Client: The target is a sugar epimerase from Pseudomonadota: MNGDDSNMRELDEAEYDAVWDDFYGKFDFKPSVDGPFPAIKEPRDSITFKFRENYTDSDIDNLAKSISTAFVECGVELEEVYYLDWQHDCYALAPTEIQGSWATGFPDGDYAIFLSKDMAFGTFGHPWENSICVFGDRFVKALLTVSPSILEYSIRNSGCYAEPMRQ

My starting minibinder is: GGLMLVEVSARFLNKDTGEFERKTVYFDIPASFTKRQINKEVMIRVEELFAPYPELELRQPRIKIL

Backbone model:
Amino acid sequence: MNGDDSNMRELDEAEYDAVWDDFYGKFDFKPSVDGPFPAIKEPRDSITFKFRENYTDSDIDNLAKSISTAFVECGVELEEVYYLDWQHDCYALAPTEIQGSWATGFPDGDYAIFLSKDMAFGTFGHPWENSICVFGDRFVKALLTVSPSILEYSIRNSGCYAEPMRQ
Amino acid sequence: GGLMLVEVSARFLNKDTGEFERKTVYFDIPASFTKRQINKEVMIRVEELFAPYPELELRQPRIKIL
């Protein structure tokens, strides 16, 4: 028995295929090791951050907790969100069950994606750009308020490359 | 060294027909590979294997270590 994941619902084949088909269609997802980046049509209400190479396990745990908080702030605490791991099993879970042991939003060798059920807000982790795109106006504001340490260096805003950071 | 056998069930959209197709393929991958290395290697090998079939758009492979 694995008590840490007892509240996660593994998607069956029909739901797995339907959720992925919907994601591919809505985001024009084009997975590729070689690029071009980004692999999705990044939404207008998005920011993409590049991860630094010296991150720690604590940074990744903090990212997961921050994502959980941001979903709760968006009013979906009593609903399921999707966690999609591109080449593996995928899950539906309550935002309060998001934790740093495996469902972190950090793209550790694969695309790692959190989505609201309507796909209006969430995160898209890109394993080869080494980045995470966060989207949904209220969701993004909640994440920036929490200010997880690993989300430090933005590279795109609404799909457009960020302006130089002279401030 | 040692190899491990990996089964990959990959779903494709056939752009010519508009229908989905499922292909199951098998790869020998070094047993020393980490999970991160396996994930990337499978993606590369699937892309290479199906490169002659540009009508097939890869949706997602699904990995099983045998």
């Amino acid at each position: 028995m694995n008590g840490d994941d007892s509240n996660m619902r593994e998607l069956d084949e029909a739901e797995y295929d339907a959720v992925w088909d919907d994601f591919y269609g809505k985001f024009d997802f084009k997975p590729s090791v070689d690029g071009p980046f980004p692999a999705i049509k990044e939404p207008r209400d998005s920011i993409t951050f590049k991860f630094r190479e010296n991150y720690t396990d604590s940074d990744i745990d903090n990212l997961a907790k921050s994502i959980s908080t941001a979903f709760v702030e968006c009013g979906v605490e009593l609903e399921e969100v999707y966690y999609l791991d591109w080449q593996h099993d995928c899950y539906a879970l309550a935002p309060t069950e998001i934790q740093g042991s495996w469902a972190t939003g950090f793209p550790d060798g694969d695309y790692a994606i959190f989505l609201s059920k309507d796909m209006a807000f969430g995160t898209f982790g890109h394993p080869w750009e080494n980045s995470i795109c966060v989207f949904g106006d209220r969701f993004v504001k909640a994440l920036l308020t929490v200010s997880p340490s690993i989300l430090e260096y933005s590279i795109r805003n609404s799909g457009c490359y960020a302006e130089p950071m002279r401030q | 060294g040692g190899l491990m056998l990996v089964e990959v069930s990959a779903r494709f959209l056939n752009k010519d027909t508009g229908e989905f197709e499922r292909k199951t393929v098998y790869f020998d991958i070094p047993a020393s590979f980490t999970k991160r290395q396996i994930n990337k290697e499978v993606m590369i090998r699937v892309e290479e294997l199906f490169a002659p079939y540009p009508e097939l758009e890869l949706r997602q492979p699904r990995i099983k270590i045998l």

Consultant: Every structure and effect discussed here comes from computer prediction rather than measurement.

Client: Which better describes the binder's Pro61 to Ala mutant: stronger than the starting design, or weaker?

Consultant: Neither; it is predicted to bind equivalently. On the binder's third strand, proline packs against target Trp86 and Gln87. Alanine keeps only Trp86, apparently at little cost. The starting design remains the parent, the best so far, on which the next mutant is built.

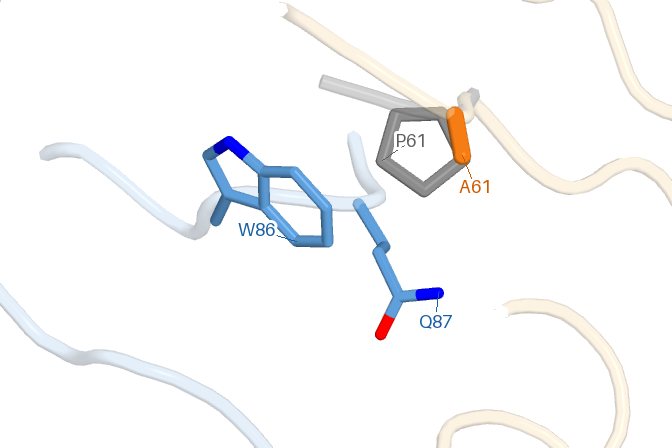
Pro61 to Ala beside target Trp86 and Gln87, with the old side chain gray, the new one orange and target residues blue. Each close-up shows one of several predicted models, with close polar atoms joined by dashes; a bond that most other predictions lack is treated as absent in the text.

Client: Is Arg11 to Glu with Gln60 to Met an improvement over the parent?

Consultant: No, it's predicted to be on par, so the parent stays. On the first strand, position 11 trades salt bridges with target Asp17 and Asp21 for a like charge near Asp21. Met60 keeps target Trp20 but exchanges Tyr16 and Trp86 for Asp17. Binder Arg22 also loses its salt bridges. New contacts, including binder Ile44 against target Val33, may compensate.

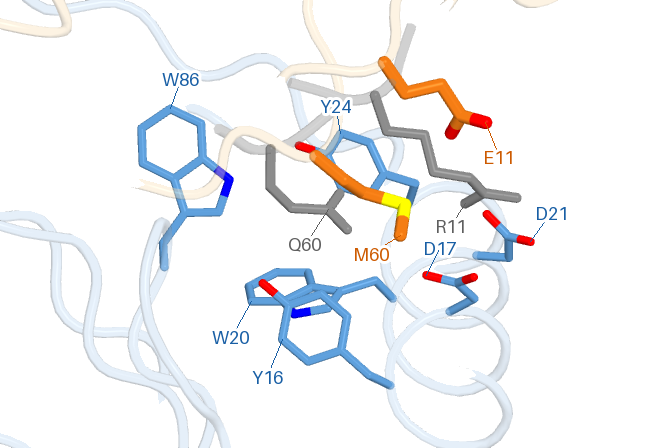
Arg11 to Glu and Gln60 to Met, with target Tyr16, Asp17, Trp20, Asp21 and Trp86.

Client: Pick the word for Arg62 to Lys with Ile63 to Tyr: stronger or weaker?

Consultant: Stronger, by prediction, and this becomes the parent. Lys62 preserves the salt bridge to target Asp89 and packing on Tyr16, while adding Gln87 and His88. Tyr63, like isoleucine, touches those last residues and pairs its backbone with Gln87. Lysine may fit this loop better, but this mutant alone cannot separate the mutations.

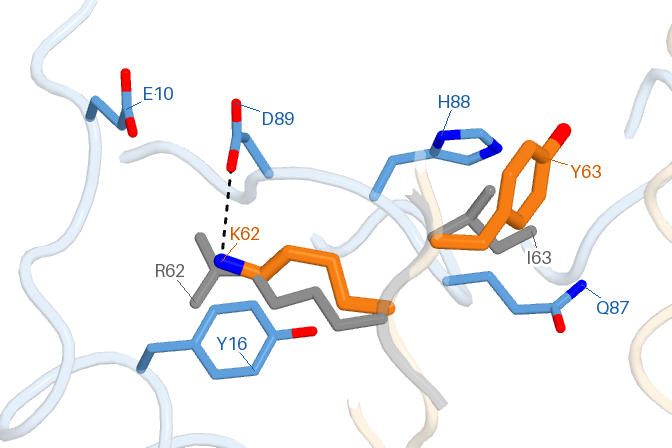
Arg62 to Lys and Ile63 to Tyr, with target Tyr16, Gln87, His88 and Asp89.

Client: What is the net effect of Val42 to Gly?

Consultant: A large predicted loss in binding. Valine, in the binder's first helix, rests against target Gln87, which glycine hardly reaches. Removing the side chain may also undermine the packing that positions this helix.

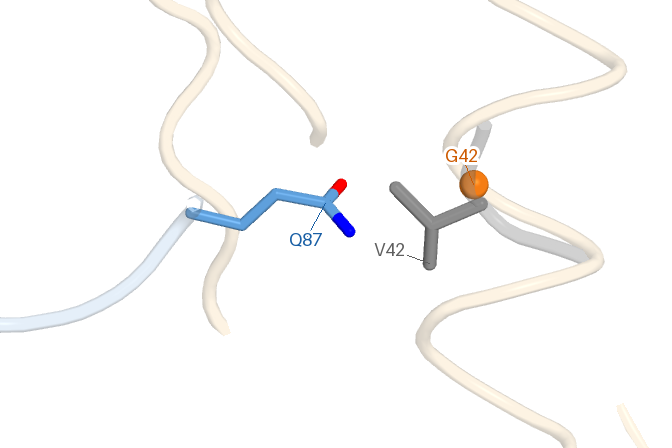
Val42 to Gly beside target Gln87.

Client: Would you expect Arg36 to Val to loosen the binder's hold?

Consultant: No, the predicted hold is about unchanged, and the parent stays. This helix position gives up a salt bridge to target Asp108 but still touches Gly109, suggesting that the charge pair is dispensable.

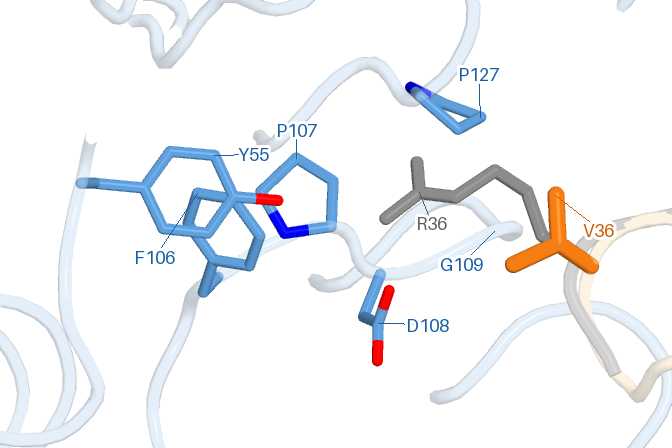
Arg36 to Val near target Asp108 and Gly109.

Client: Is Pro61 to Ala with Tyr63 to Ile going to bind worse?

Consultant: No, it is predicted to bind better, and becomes the parent. Ala61 keeps target Trp86 and releases Gln87. Ile63 retains its backbone hydrogen bond and packing with Gln87 but leaves His88. Those losses don't explain the gain, though binder Phe20 now meets target Asp21, and binder Arg36 meets target Trp128. This design differs from the earlier Ala61 mutant only by Lys62, which supports lysine over arginine there.

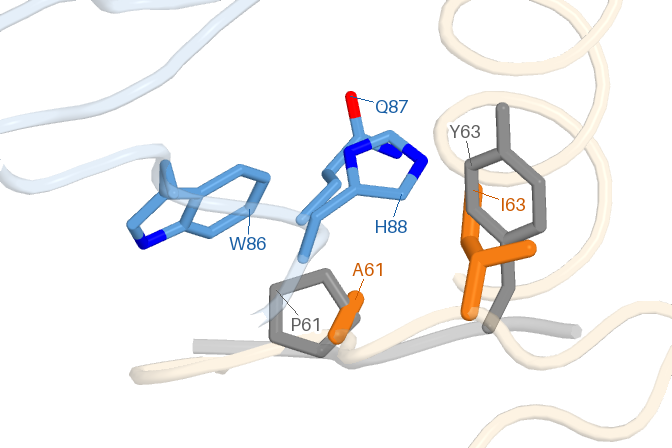
Pro61 to Ala and Tyr63 to Ile, with target Trp86, Gln87 and His88.

Client: Is Arg22 to Asn with Asn39 to Ser a stronger binder than the parent, or a weaker one?

Consultant: A much weaker one, as modelled. On the second strand, Arg22 forms salt bridges with target Glu13 and Asp17, whereas asparagine makes no lasting contact. In the helix, Ser39 keeps hydrogen bonds to target Gln87, Gly109 and Asp110 and adds His88, but stops packing on Gln87 and Gly109. Either the lost charge or the smaller side chain could be responsible.

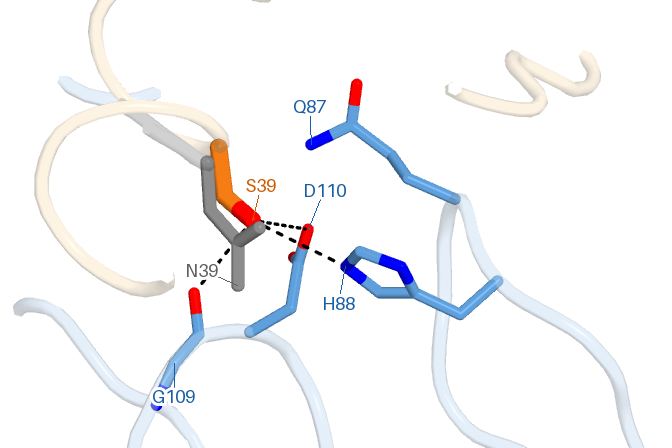
Asn39 to Ser among target Gln87, His88, Gly109 and Asp110.

Client: Does Lys62 to Phe improve on the parent?

Consultant: No, it's predicted to be a big step backward. Phenylalanine still lies against target His88 and Asp89, but cannot form lysine's salt bridge to Asp89. Since arginine also makes that bridge, the site appears to favor a positive charge.

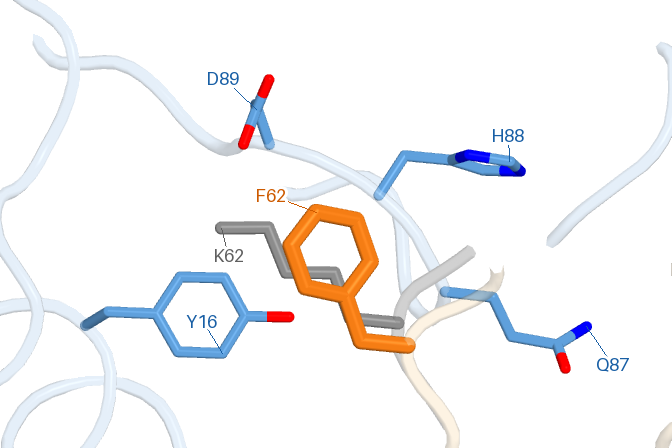
Lys62 to Phe near target His88 and Asp89.

Client: Stronger or weaker for Asn39 to Gln with Ala61 to Arg?

Consultant: Far weaker, the prediction says. In the parent, Asn39 hydrogen-bonds to target Gln87, Gly109 and Asp110, while Ala61 touches Trp86. The mutant cannot be placed reliably on the target, so its contacts are unknown. Both side chains grow, making crowding plausible at either position.

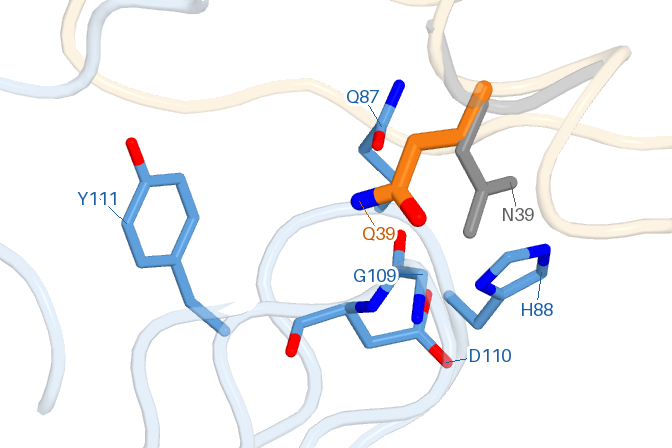
Asn39 to Gln laid onto the parent's pose, with target Gln87, His88, Gly109 and Asp110.

Client: What is the net effect of Arg22 to Asp with Met43 to Tyr?

Consultant: A heavy loss in computed binding. Asp22 no longer engages target Glu13 and Asp17, whose charge it now shares, and binder Arg11 loses its salt bridge to target Asp21. In the helix, Tyr43 keeps methionine's contacts with target Ser32, Val33 and Trp86, adding packing and a hydrogen bond at Pro31. The charge reversal looks the likelier cause, but tyrosine's own effect is unresolved.

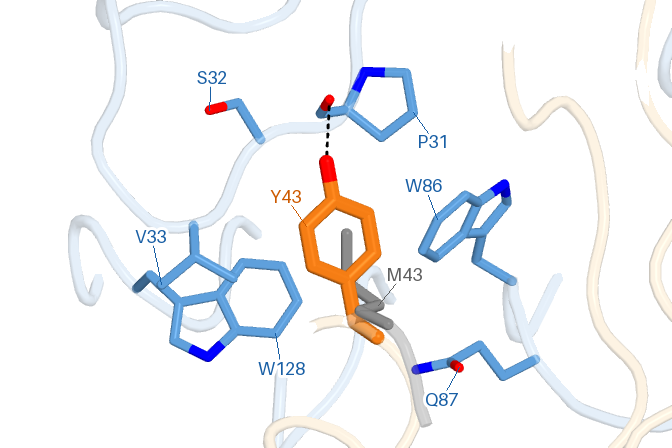
Met43 to Tyr, with target Pro31, Ser32, Val33 and Trp86.

Client: Should Val42 to Ala loosen the hold?

Consultant: Yes, it is expected to loosen it greatly. Valine in this parent only grazes target Gln87, as does alanine, so direct contact doesn't explain the result. Together with the glycine mutant, it suggests that valine's bulk supports the binder's own structure.

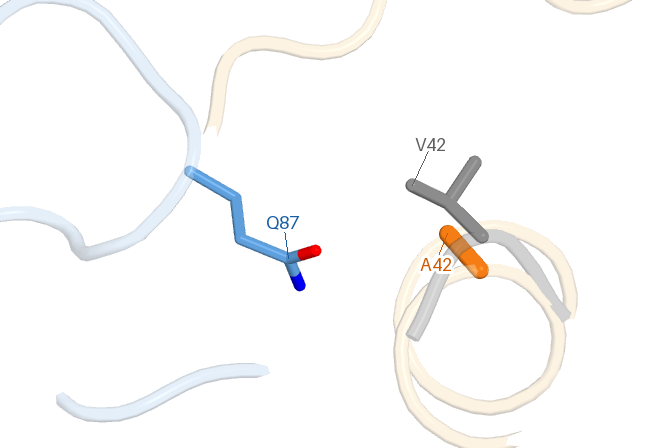
Val42 to Ala beside target Gln87.

Client: Will Ala61 to Lys with Ile63 to Tyr bind worse?

Consultant: Yes, far worse in the prediction. Lys61 keeps target Trp86 and adds packing and a hydrogen bond with Gln87. Tyr63 gains His88, but its backbone hydrogen bond to Gln87 disappears. Tyrosine kept that bond beside Pro61, so the long lysine may be displacing the strand, although the pair leaves this uncertain.

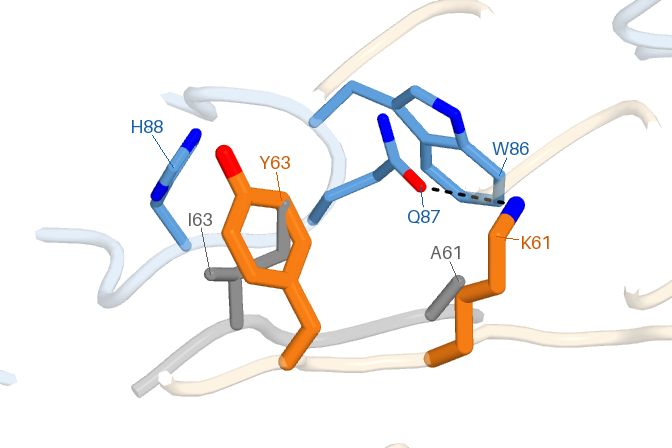
Ala61 to Lys and Ile63 to Tyr, with target Trp86, Gln87 and His88.

Client: Which describes Arg11 to Asn with Arg22 to Val: a stronger binder or a weaker one?

Consultant: A far weaker one is predicted. The parent's arginines form salt bridges across target Glu13, Asp17 and Asp21. With both neutralized, no dependable binding arrangement emerges. This acidic helix probably favors some positive charge opposite it. Arg11 was replaced earlier without a net loss, which points tentatively to Arg22.

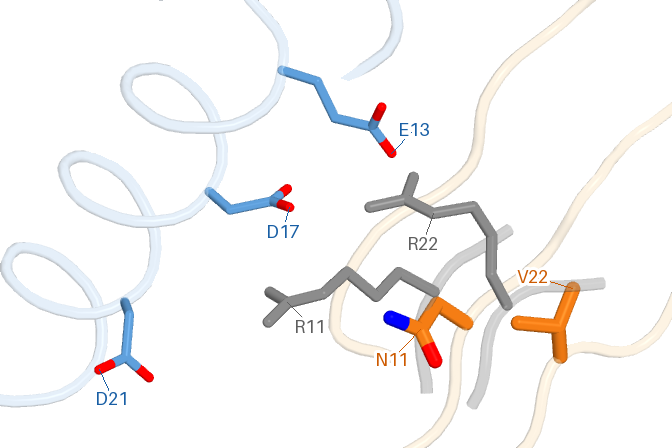
Arg11 to Asn and Arg22 to Val, with target Glu13, Asp17 and Asp21.

Client: Is Arg59 to Val an improvement?

Consultant: No, it's a major step backward in predicted binding. This third-strand position still packs on target Tyr24 and hydrogen-bonds through its backbone to Trp86, but its backbone bond to Tyr24 goes. Binder Arg22 also lets go of target Glu13. The short, branched valine may shift how the sheet sits.

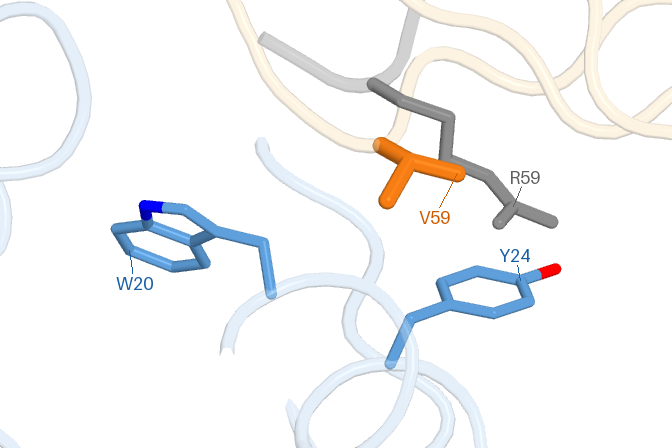
Arg59 to Val near target Trp20 and Tyr24.

Client: Pick the word for Phe20 to Leu with Ile63 to Thr: stronger or weaker?

Consultant: Weaker, as computed. On the second strand, Leu20 loses the ring's contact with target Asp21. Thr63 preserves the backbone pairing with target Gln87 but exchanges packing there for a further hydrogen bond. Reduced nonpolar contact at either position could account for the decline.

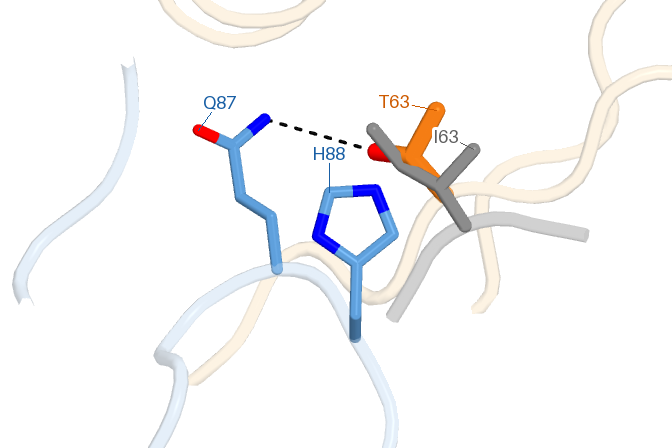
Ile63 to Thr beside target Gln87 and His88.

Client: What does Ala61 to Leu do to binding overall?

Consultant: It brings a large predicted loss. Leucine adds target Gln87 to alanine's contact with Trp86, but neighboring binder Lys62 loses target His88. Alongside the arginine and lysine mutants, this suggests room only for compact residues such as alanine or proline.

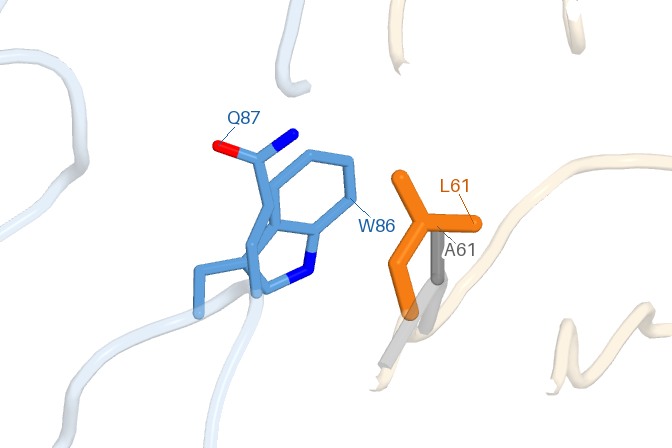
Ala61 to Leu beside target Trp86 and Gln87.

Client: Would you expect Met43 to Phe to loosen the hold?

Consultant: No, it is predicted to tighten it, and this becomes the parent. Phenylalanine keeps target Ser32, Val33 and Trp86 and also reaches Pro31 and Trp128. A broad, rigid ring probably fills this largely nonpolar patch better than methionine. Tyrosine's earlier result is no contradiction, since it carried a hydroxyl and came with Asp22.

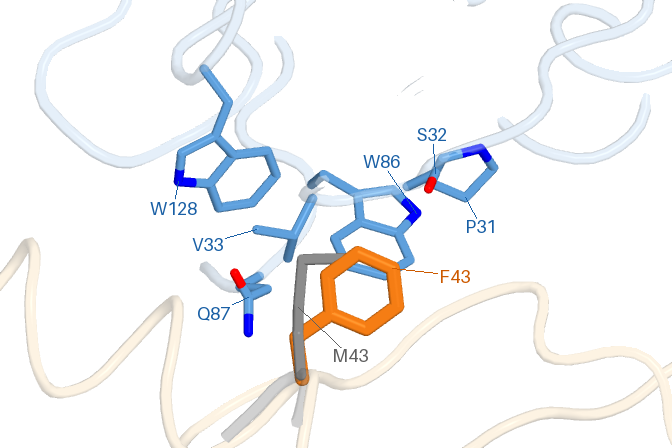
Met43 to Phe among target Pro31, Ser32, Val33, Trp86 and Trp128.

Client: Is Gln60 to Glu with Ile63 to Leu going to bind worse?

Consultant: Yes, much worse by prediction. Glu60 still touches target Tyr16, but loses glutamine's hydrogen bond to it and packing on Trp20, and brings a negative charge near Asp17. Leu63 keeps the contacts with target Gln87 and adds His88. Repulsion is the more plausible cause, though neither mutation appears alone.

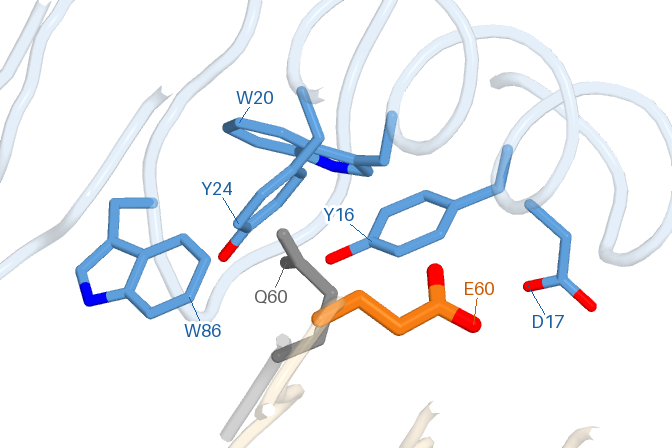
Gln60 to Glu near target Tyr16, Asp17 and Trp20.

Client: Is Phe43 to Leu a stronger binder than the parent, or a weaker one?

Consultant: A weaker one, as modelled. Leucine retains target Ser32, Val33, Trp86 and Trp128 but falls short of Pro31. Being hydrophobic seems insufficient here without the ring's reach and flat surface.

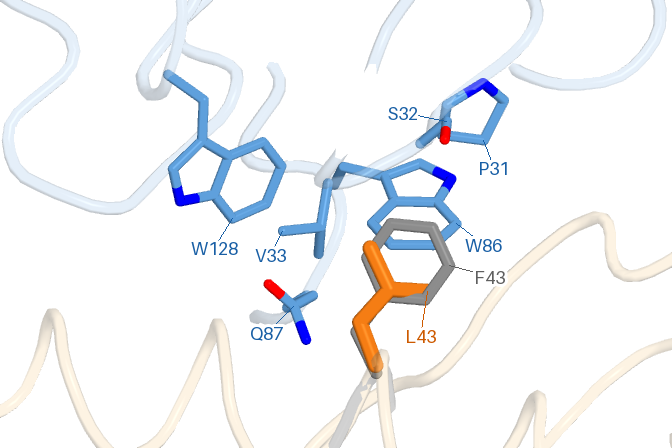
Phe43 to Leu among target Pro31, Ser32, Val33, Trp86 and Trp128.

Client: Which design comes out best overall?

Consultant: The one carrying Met43 to Phe, Pro61 to Ala and Arg62 to Lys. It is predicted to bind far better than the starting design, with a confidently modelled interface. Its sequence is: GGLMLVEVSARFLNKDTGEFERKTVYFDIPASFTKRQINKEVFIRVEELFAPYPELELRQAKIKIL

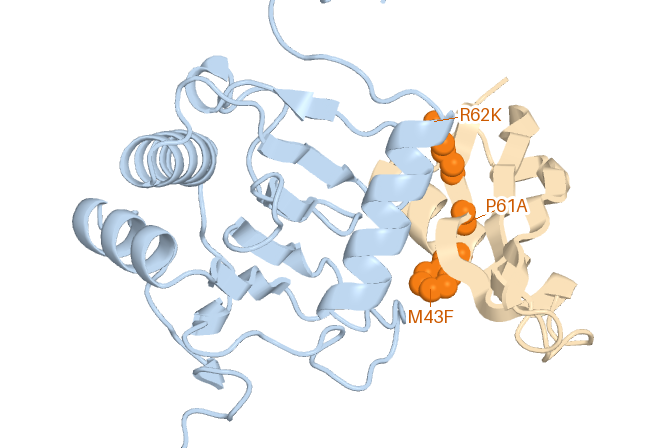
The whole final complex, with the target pale blue, the binder pale orange and side chains that differ from the start as orange spheres.

Client: What does this target want from a binder?

Consultant: The predictions favor a helix that places Phe43 against target Pro31, Val33, Trp86 and Trp128, with Asn39 hydrogen-bonding to target Gln87 and Gly109, and Val42 apparently providing support.

Along the third strand, they favor Arg59 against target Tyr24, neutral Gln60 by target Tyr16 and Trp20, a compact residue at 61, and Lys62 paired with target Asp89. Ile63 supplies packing and a backbone bond to target Gln87.

Facing the target's acidic helix, they favor Arg22 and Phe20, though neither is changed alone. Arg11 and Arg36 appear more negotiable.

They argue against shrinking position 42, adding bulk at 61, putting valine at 59 or removing the charge at 62, and, less certainly, against acidic residues at 22 or 60.